# Mutating a helical minibinder against RhoE

The starting design is a 93-residue minibinder that lays its third helix across the Rho-related GTP-binding protein RhoE (isoform X2, from Obtectomera).

Target sequence: MWSAKKCSDNNASTPSAEEEIKVVLVGDTQCGKTSLVQRFVSDTFIEAYTPTGFEKYGCTCAVADYRVNFSVWDTSGTAAYDTVRPLAYQDARVFMLCFNIAEPETLHNAAAKWYREVRTHGGSAPVLLCGCKADLRHEKETLTMLSKLRTHPVTSEEALSVARQLGAMTYVETSARASTKGVKDAFEVAALAALGKLNKQQMKQQHSKRILK

Starting design: MKFSKKDIKTIIKVFGFEDEEELENFLDEMAKKLKSSNREDGIFEFFKALDKLFRAIEKHHDHHHGHDEELEELEEAFQEFKDLFLELVREAQ

The binder's Ile43, Phe44, Phe46, Phe47, Leu50 and Phe54 cover a largely hydrophobic target surface that includes Phe54, Trp73, Tyr81, Val84 and Leu87. Polar contacts flank it: binder Asp41 and Lys48 form salt bridges with target Lys56 and Glu55, and binder Asp51 hydrogen-bonds to target Tyr81.

Nothing here is measured in a lab: the structures are predicted, and every effect is judged from the computed interface. Each step mutates the working design, the best binder so far, and only an improvement is carried forward.

## Step 1: Lys35→Leu/Phe47→Leu

What do leucines do at these positions in helices 2 and 3?

Prediction: The modelled interaction gets much stronger, and this becomes the working design.

Binder Leu47 touches only Phe54 and Val84 of the broad target patch that phenylalanine covered, and position 35 loses its backbone hydrogen bond to target Gln90. Meanwhile, binder Arg39 picks up Gln90 and Glu40 pairs with target Lys22. These new polar contacts may help, but neither mutation can be credited alone.

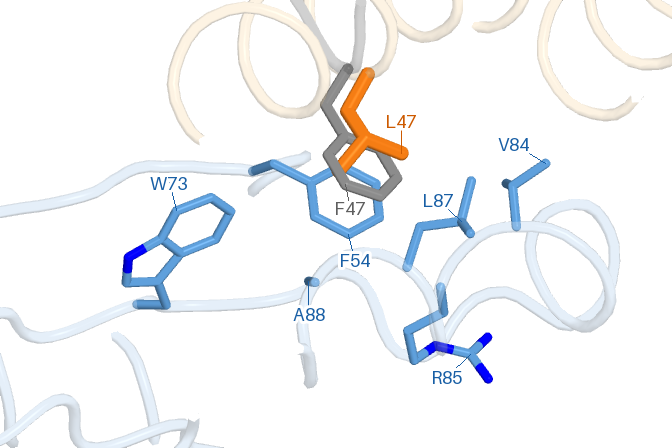
Phe47→Leu beside target Phe54, Trp73 and Val84, with the old side chain gray, the new one orange and target residues blue. These views use one predicted model apiece and draw its polar contacts as dashes; the text counts only contacts that most of the models share.

## Step 2: Asp51→Asn/Asp68→Glu

How do conservative swaps in helix 3 and a loop fare?

Prediction: Predicted affinity is lower.

Binder Asn51 keeps the hydrogen bond to target Tyr81 but nestles against Gly53 instead of the tyrosine. Binder Lys48 loses its bond to the target Phe54 backbone. Position 68 stays off the target, so the lost charge at 51 is the likelier, though unproven, cause.

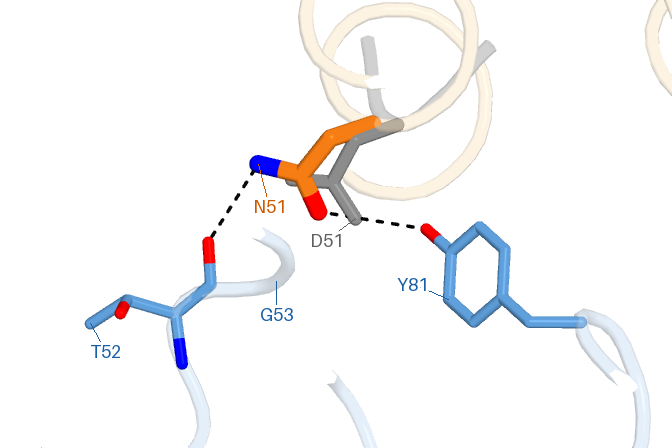
Asp51→Asn with target Thr52, Gly53 and Tyr81.

## Step 3: Phe78→Met/Phe85→Met

What happens when two helix 4 rings become methionines?

Prediction: The change is computed to be strongly unfavorable.

Binder Phe78 rested against target Ala80 and Tyr81, and Phe85 against Val84 and Leu87. Neither methionine holds a contact. Flexible chains may be poor substitutes for broad, rigid rings on this target helix.

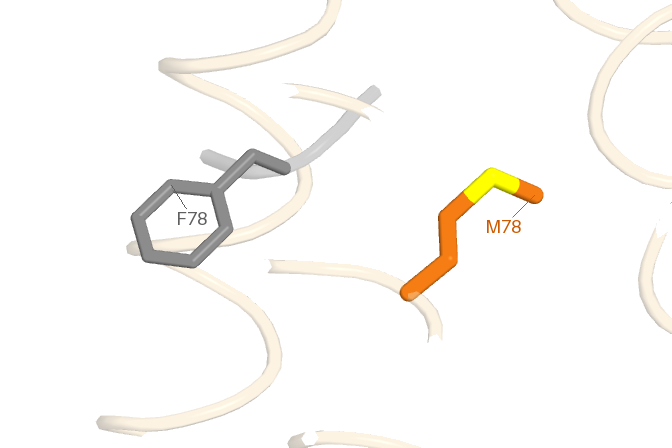
Phe78→Met, with the old binder overlaid on the new pose and no target residue near enough to draw.

## Step 4: Asp51→Leu/Arg55→Phe

What if two charged helix 3 residues turn hydrophobic?

Prediction: Predicted affinity is far lower.

Binder Asp51 hydrogen-bonded to target Tyr81, and Arg55 to the backbone of Pro51. Neither new side chain can make such bonds, which may matter, but the variant's placement is too uncertain to read its contacts.

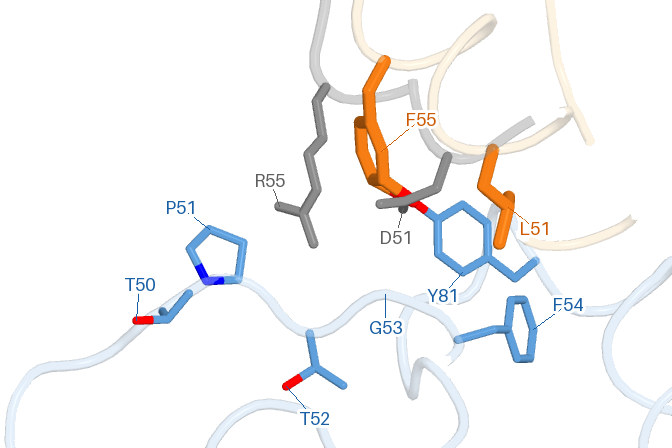
Asp51→Leu/Arg55→Phe near target Pro51, Thr52, Gly53 and Tyr81.

## Step 5: Phe44→Trp/Leu50→Phe

How does helix 3 respond to larger side chains?

Prediction: The modelled interaction gets much weaker.

Both keep their target partners: Phe54, Glu55, Lys56 and Trp73 for position 44, and Tyr81 and Val84 for position 50. In helix 4, however, binder Phe78 and Lys82 lose their hold on target Ala80. The added bulk may nudge that helix away.

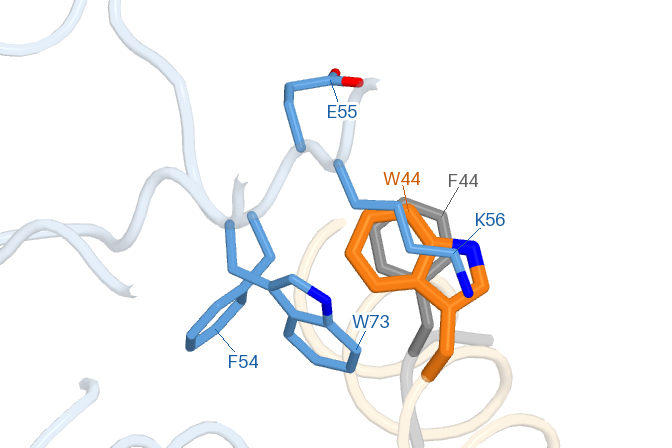
Phe44→Trp against target Phe54, Glu55, Lys56 and Trp73.

## Step 6: Glu40→Leu/Phe44→Asn

What comes of trading polar and hydrophobic character early in helix 3?

Prediction: The pair is computed to be highly unfavorable.

Binder Leu40 cannot keep the salt bridge to target Lys22, and instead bonds to Gln90 through its backbone. Asn44 retains only target Trp73, probably being too small and polar to cover the strands as the ring did. The binder shifts, and its Asp41 separates from target Lys56.

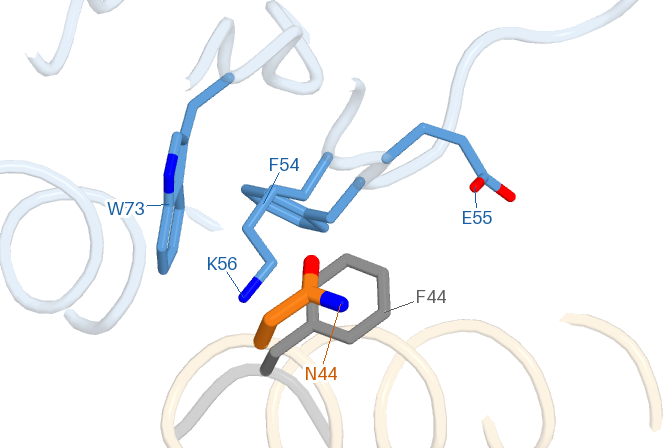
Phe44→Asn with target Phe54, Glu55, Lys56 and Trp73.

## Step 7: Glu40→Pro/Phe44→Tyr

And with proline and tyrosine at the same positions?

Prediction: Predicted affinity is much lower.

Binder Pro40 gives up target Lys22 and Trp73, while Tyr44 keeps the ring's partners except target Phe54. The binder again moves. Tyrosine adds only a hydroxyl, so losing polar bonding at 40 is a plausible cause shared with step 6.

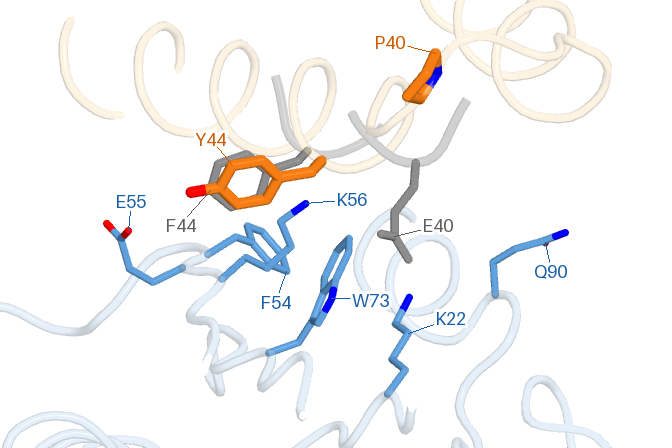
Glu40→Pro/Phe44→Tyr near target Lys22, Phe54, Lys56 and Trp73.

## Step 8: Phe85→Ile/Leu86→Ala

What do smaller hydrophobic residues do in helix 4?

Prediction: The modelled interaction weakens sharply.

Together, binder Phe85 and Leu86 covered target Thr83, Val84 and Leu87. Both replacements lose touch with the target, suggesting that reach matters here as well as hydrophobicity.

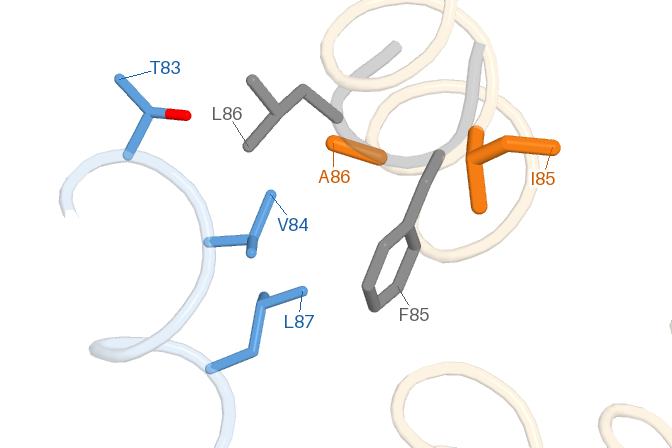
Phe85→Ile/Leu86→Ala beside target Thr83, Val84 and Leu87.

## Step 9: Lys82→Tyr/Phe85→Tyr

How does a pair of tyrosines fare in helix 4?

Prediction: Predicted affinity is substantially lower.

Binder Lys82 hydrogen-bonded to the target Ala80 backbone and lay against Val84. Neither tyrosine keeps a contact, and the binder repositions. Lysine's slim stem and polar tip may fit where a ring cannot, and a hydroxyl at 85 may be awkward beside target Val84 and Leu87.

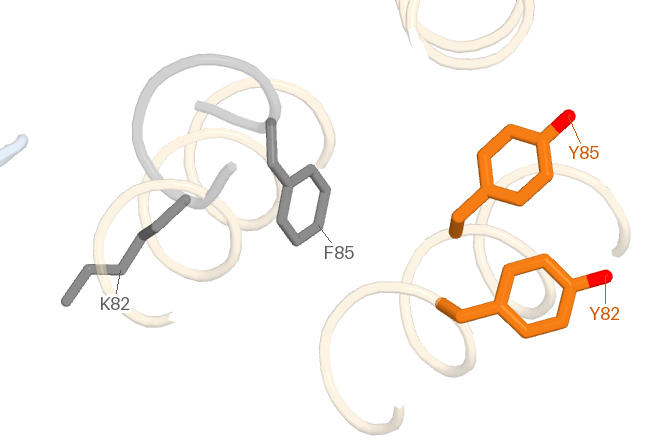
Lys82→Tyr/Phe85→Tyr, with the old binder overlaid on the new pose and no target residue within drawing range.

## Step 10: Phe78→Leu/Phe85→Tyr

What if Tyr85 comes with a leucine earlier in helix 4?

Prediction: This combination is computed to be very unfavorable.

Both positions leave the target helix as the binder shifts, and binder Arg39 and Glu40 lose their bonds to target Gln90 and Lys22. Methionine, isoleucine and tyrosine at 85 have all lost contact, which hints at a preference for phenylalanine, although each came with another mutation.

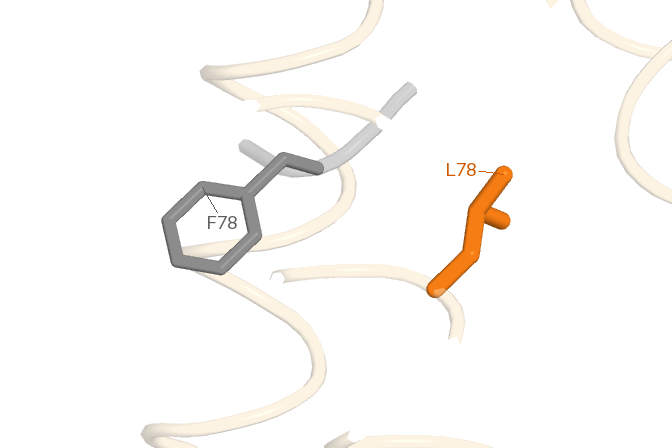
Phe78→Leu, with the old binder superimposed on the new pose and no target residue close enough to show.

## Step 11: Leu47→Phe/Arg55→Phe

What do two phenylalanines do in helix 3?

Prediction: Predicted affinity is higher, and this becomes the working design.

The restored binder Phe47 reaches beyond target Phe54 and Val84 to Trp73, Tyr81, Arg85, Leu87 and Ala88. Phe55 trades arginine's backbone hydrogen bond for contact with target Thr52 and Gly53, where glycine leaves room for a ring. Binder Asp51 also gains a bond to the target Phe54 backbone.

Either mutation could drive the gain. Phe55 also appeared in step 4, which casts suspicion on Leu51 there, though position 47 differed too.

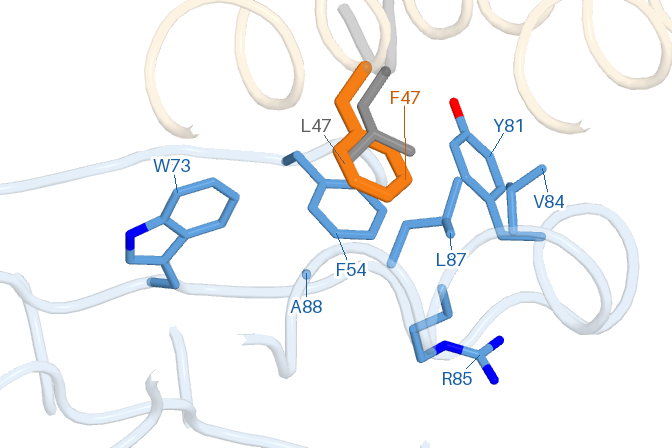
Leu47→Phe among target Phe54, Trp73, Tyr81, Val84 and Leu87.

## Step 12: Phe47→Leu/Lys82→Glu

How does leucine at 47 fare with a charge reversal in helix 4?

Prediction: The modelled interaction becomes far weaker.

Binder Leu47 loses target Trp73, Tyr81 and Arg85. Glu82 leaves the target and, unlike lysine, cannot donate a side-chain hydrogen bond to the Ala80 backbone. Since Leu47 was part of step 1's gain, it cannot simply take the blame.

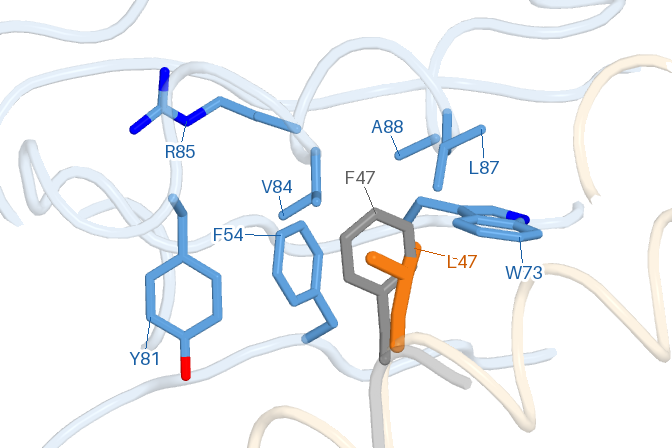
Phe47→Leu among target Phe54, Trp73, Tyr81, Val84 and Leu87.

## Step 13: Glu40→Asn/Leu86→Phe

What about an amide in helix 3 and a ring in helix 4?

Prediction: Predicted affinity is essentially unchanged, so the working design stays.

Binder Asn40 replaces the salt bridge with hydrogen bonds to target Lys22 and Asp91, and still touches Trp73. Phe86 keeps target Leu87 but loses Thr83 and Val84. Polar bonding may be enough at 40, although the two effects could also cancel.

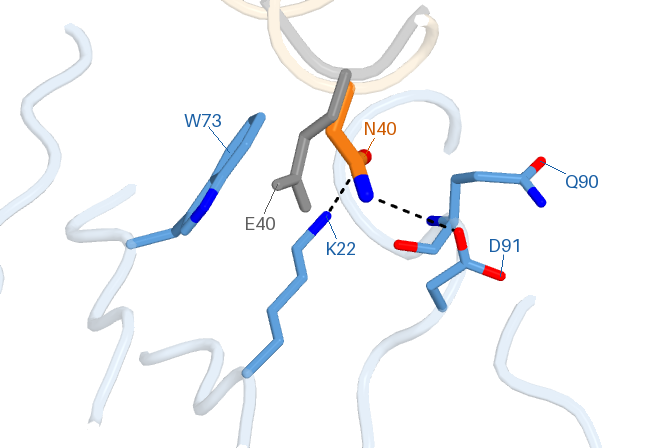
Glu40→Asn with target Lys22, Trp73, Gln90 and Asp91.

## Step 14: Phe47→Leu/Asp51→Asn

What happens when these helix 3 neighbors change together?

Prediction: The result is computed to be strongly unfavorable.

Binder Phe47 filled the central patch, and Asp51 bonded to target Tyr81 and the Phe54 backbone. Shrinking one while neutralizing the other may loosen adjacent anchors, but no reliable bound arrangement emerges to confirm this.

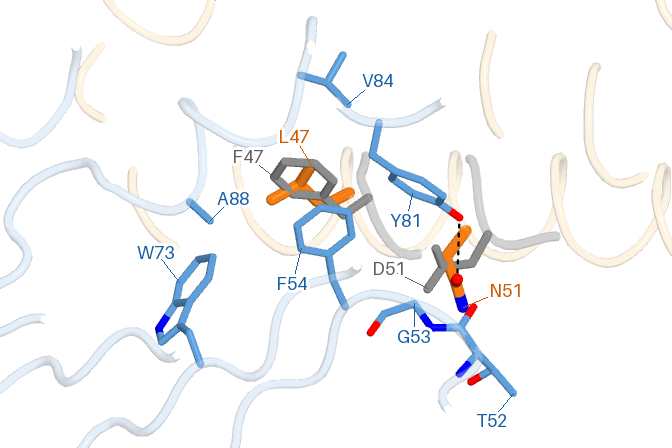
Phe47→Leu/Asp51→Asn near target Gly53, Phe54, Trp73 and Tyr81.

## Step 15: Lys2→Glu/Glu24→Gln

What do charge changes in the N-terminal loop and helix 2 do?

Prediction: Predicted affinity is much lower.

Neither original binder residue has a lasting contact with the target, yet the variant cannot be placed with confidence. The contacts do not explain this result.

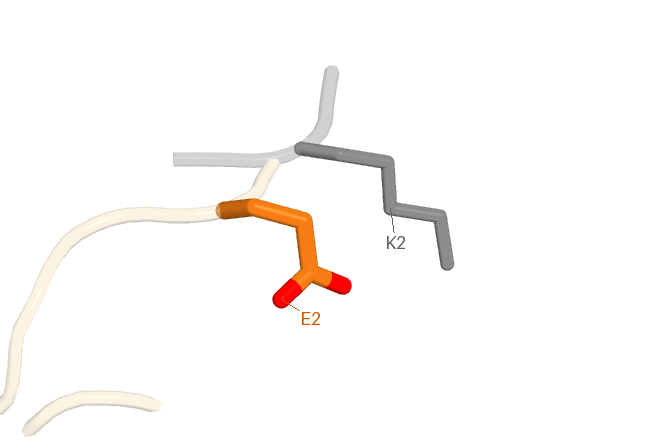
Lys2→Glu, with the variant overlaid on the earlier pose and no target residue near enough to draw.

## Step 16: Leu50→Tyr/Asp51→Thr

How do two hydroxyl-bearing residues fare in helix 3?

Prediction: The modelled interaction gets considerably weaker.

Binder Leu50 only grazed target Tyr81 and Val84, whereas Tyr50 sits against both and bonds to the Ala80 backbone. Thr51 keeps the Tyr81 hydrogen bond but loses the one to the target Phe54 backbone. Binder Lys48 loses that backbone too, along with its Glu55 salt bridge. These polar losses may outweigh the added packing.

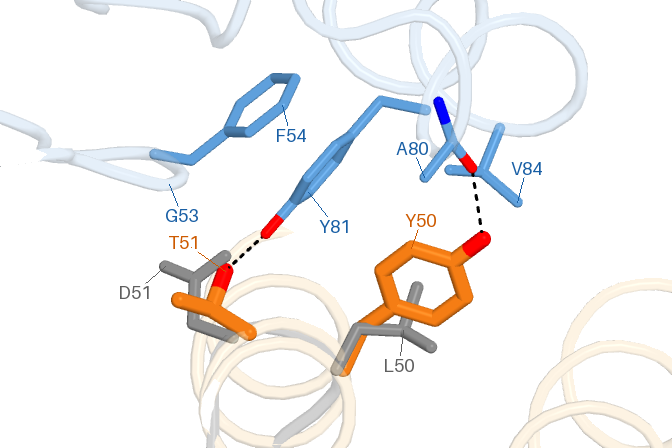
Leu50→Tyr/Asp51→Thr with target Gly53, Phe54, Ala80, Tyr81 and Val84.

## The final design

The best design comes from step 11. With Phe47 restored, it differs from the start only by Lys35→Leu/Arg55→Phe. Its predicted affinity is far higher, and its interface is modelled with confidence.

Final sequence: MKFSKKDIKTIIKVFGFEDEEELENFLDEMAKKLLSSNREDGIFEFFKALDKLFFAIEKHHDHHHGHDEELEELEEAFQEFKDLFLELVREAQ

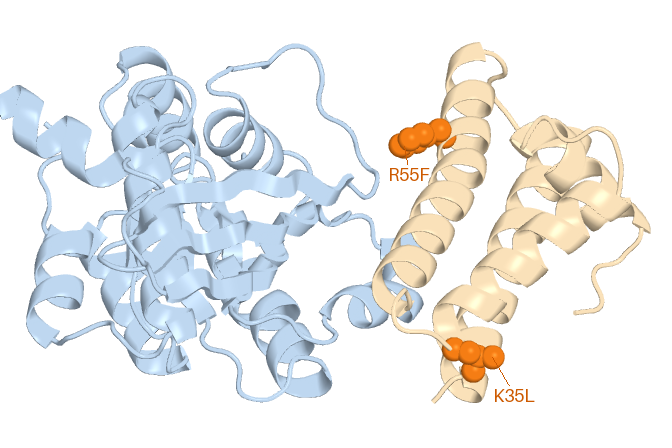
The final complex, with the target pale blue, the binder pale orange and side chains that differ from the start as orange spheres.

## What this target wants

Because mutations came in pairs, preferences at single positions are inferences. The predictions favor an aromatic face on binder helix 3: Phe44 over the target's strands, Phe47 in the patch between Trp73 and Val84, and Phe54 and Phe55 beside target Tyr81 and Gly53, respectively. They also favor the combination of Leu35 and Phe55, although Leu35 has no evident interface role.

Around that core, the predictions favor Asp51 for target Tyr81 and the Phe54 backbone, and a hydrogen-bonding glutamate or asparagine at 40 for target Lys22. Binder Arg39, Asp41 and Lys48 complete the polar rim. Helix 4 does best covering the target from Ala80 to Leu87 with Phe78, Lys82, Phe85 and a large hydrophobic residue at 86.

The predictions argue against replacing Asp51, enlarging Leu50, swapping out Phe44, Phe78, Lys82 or Phe85, or making position 40 nonpolar. Even mutations away from the interface can lower predicted affinity, so they need checking too.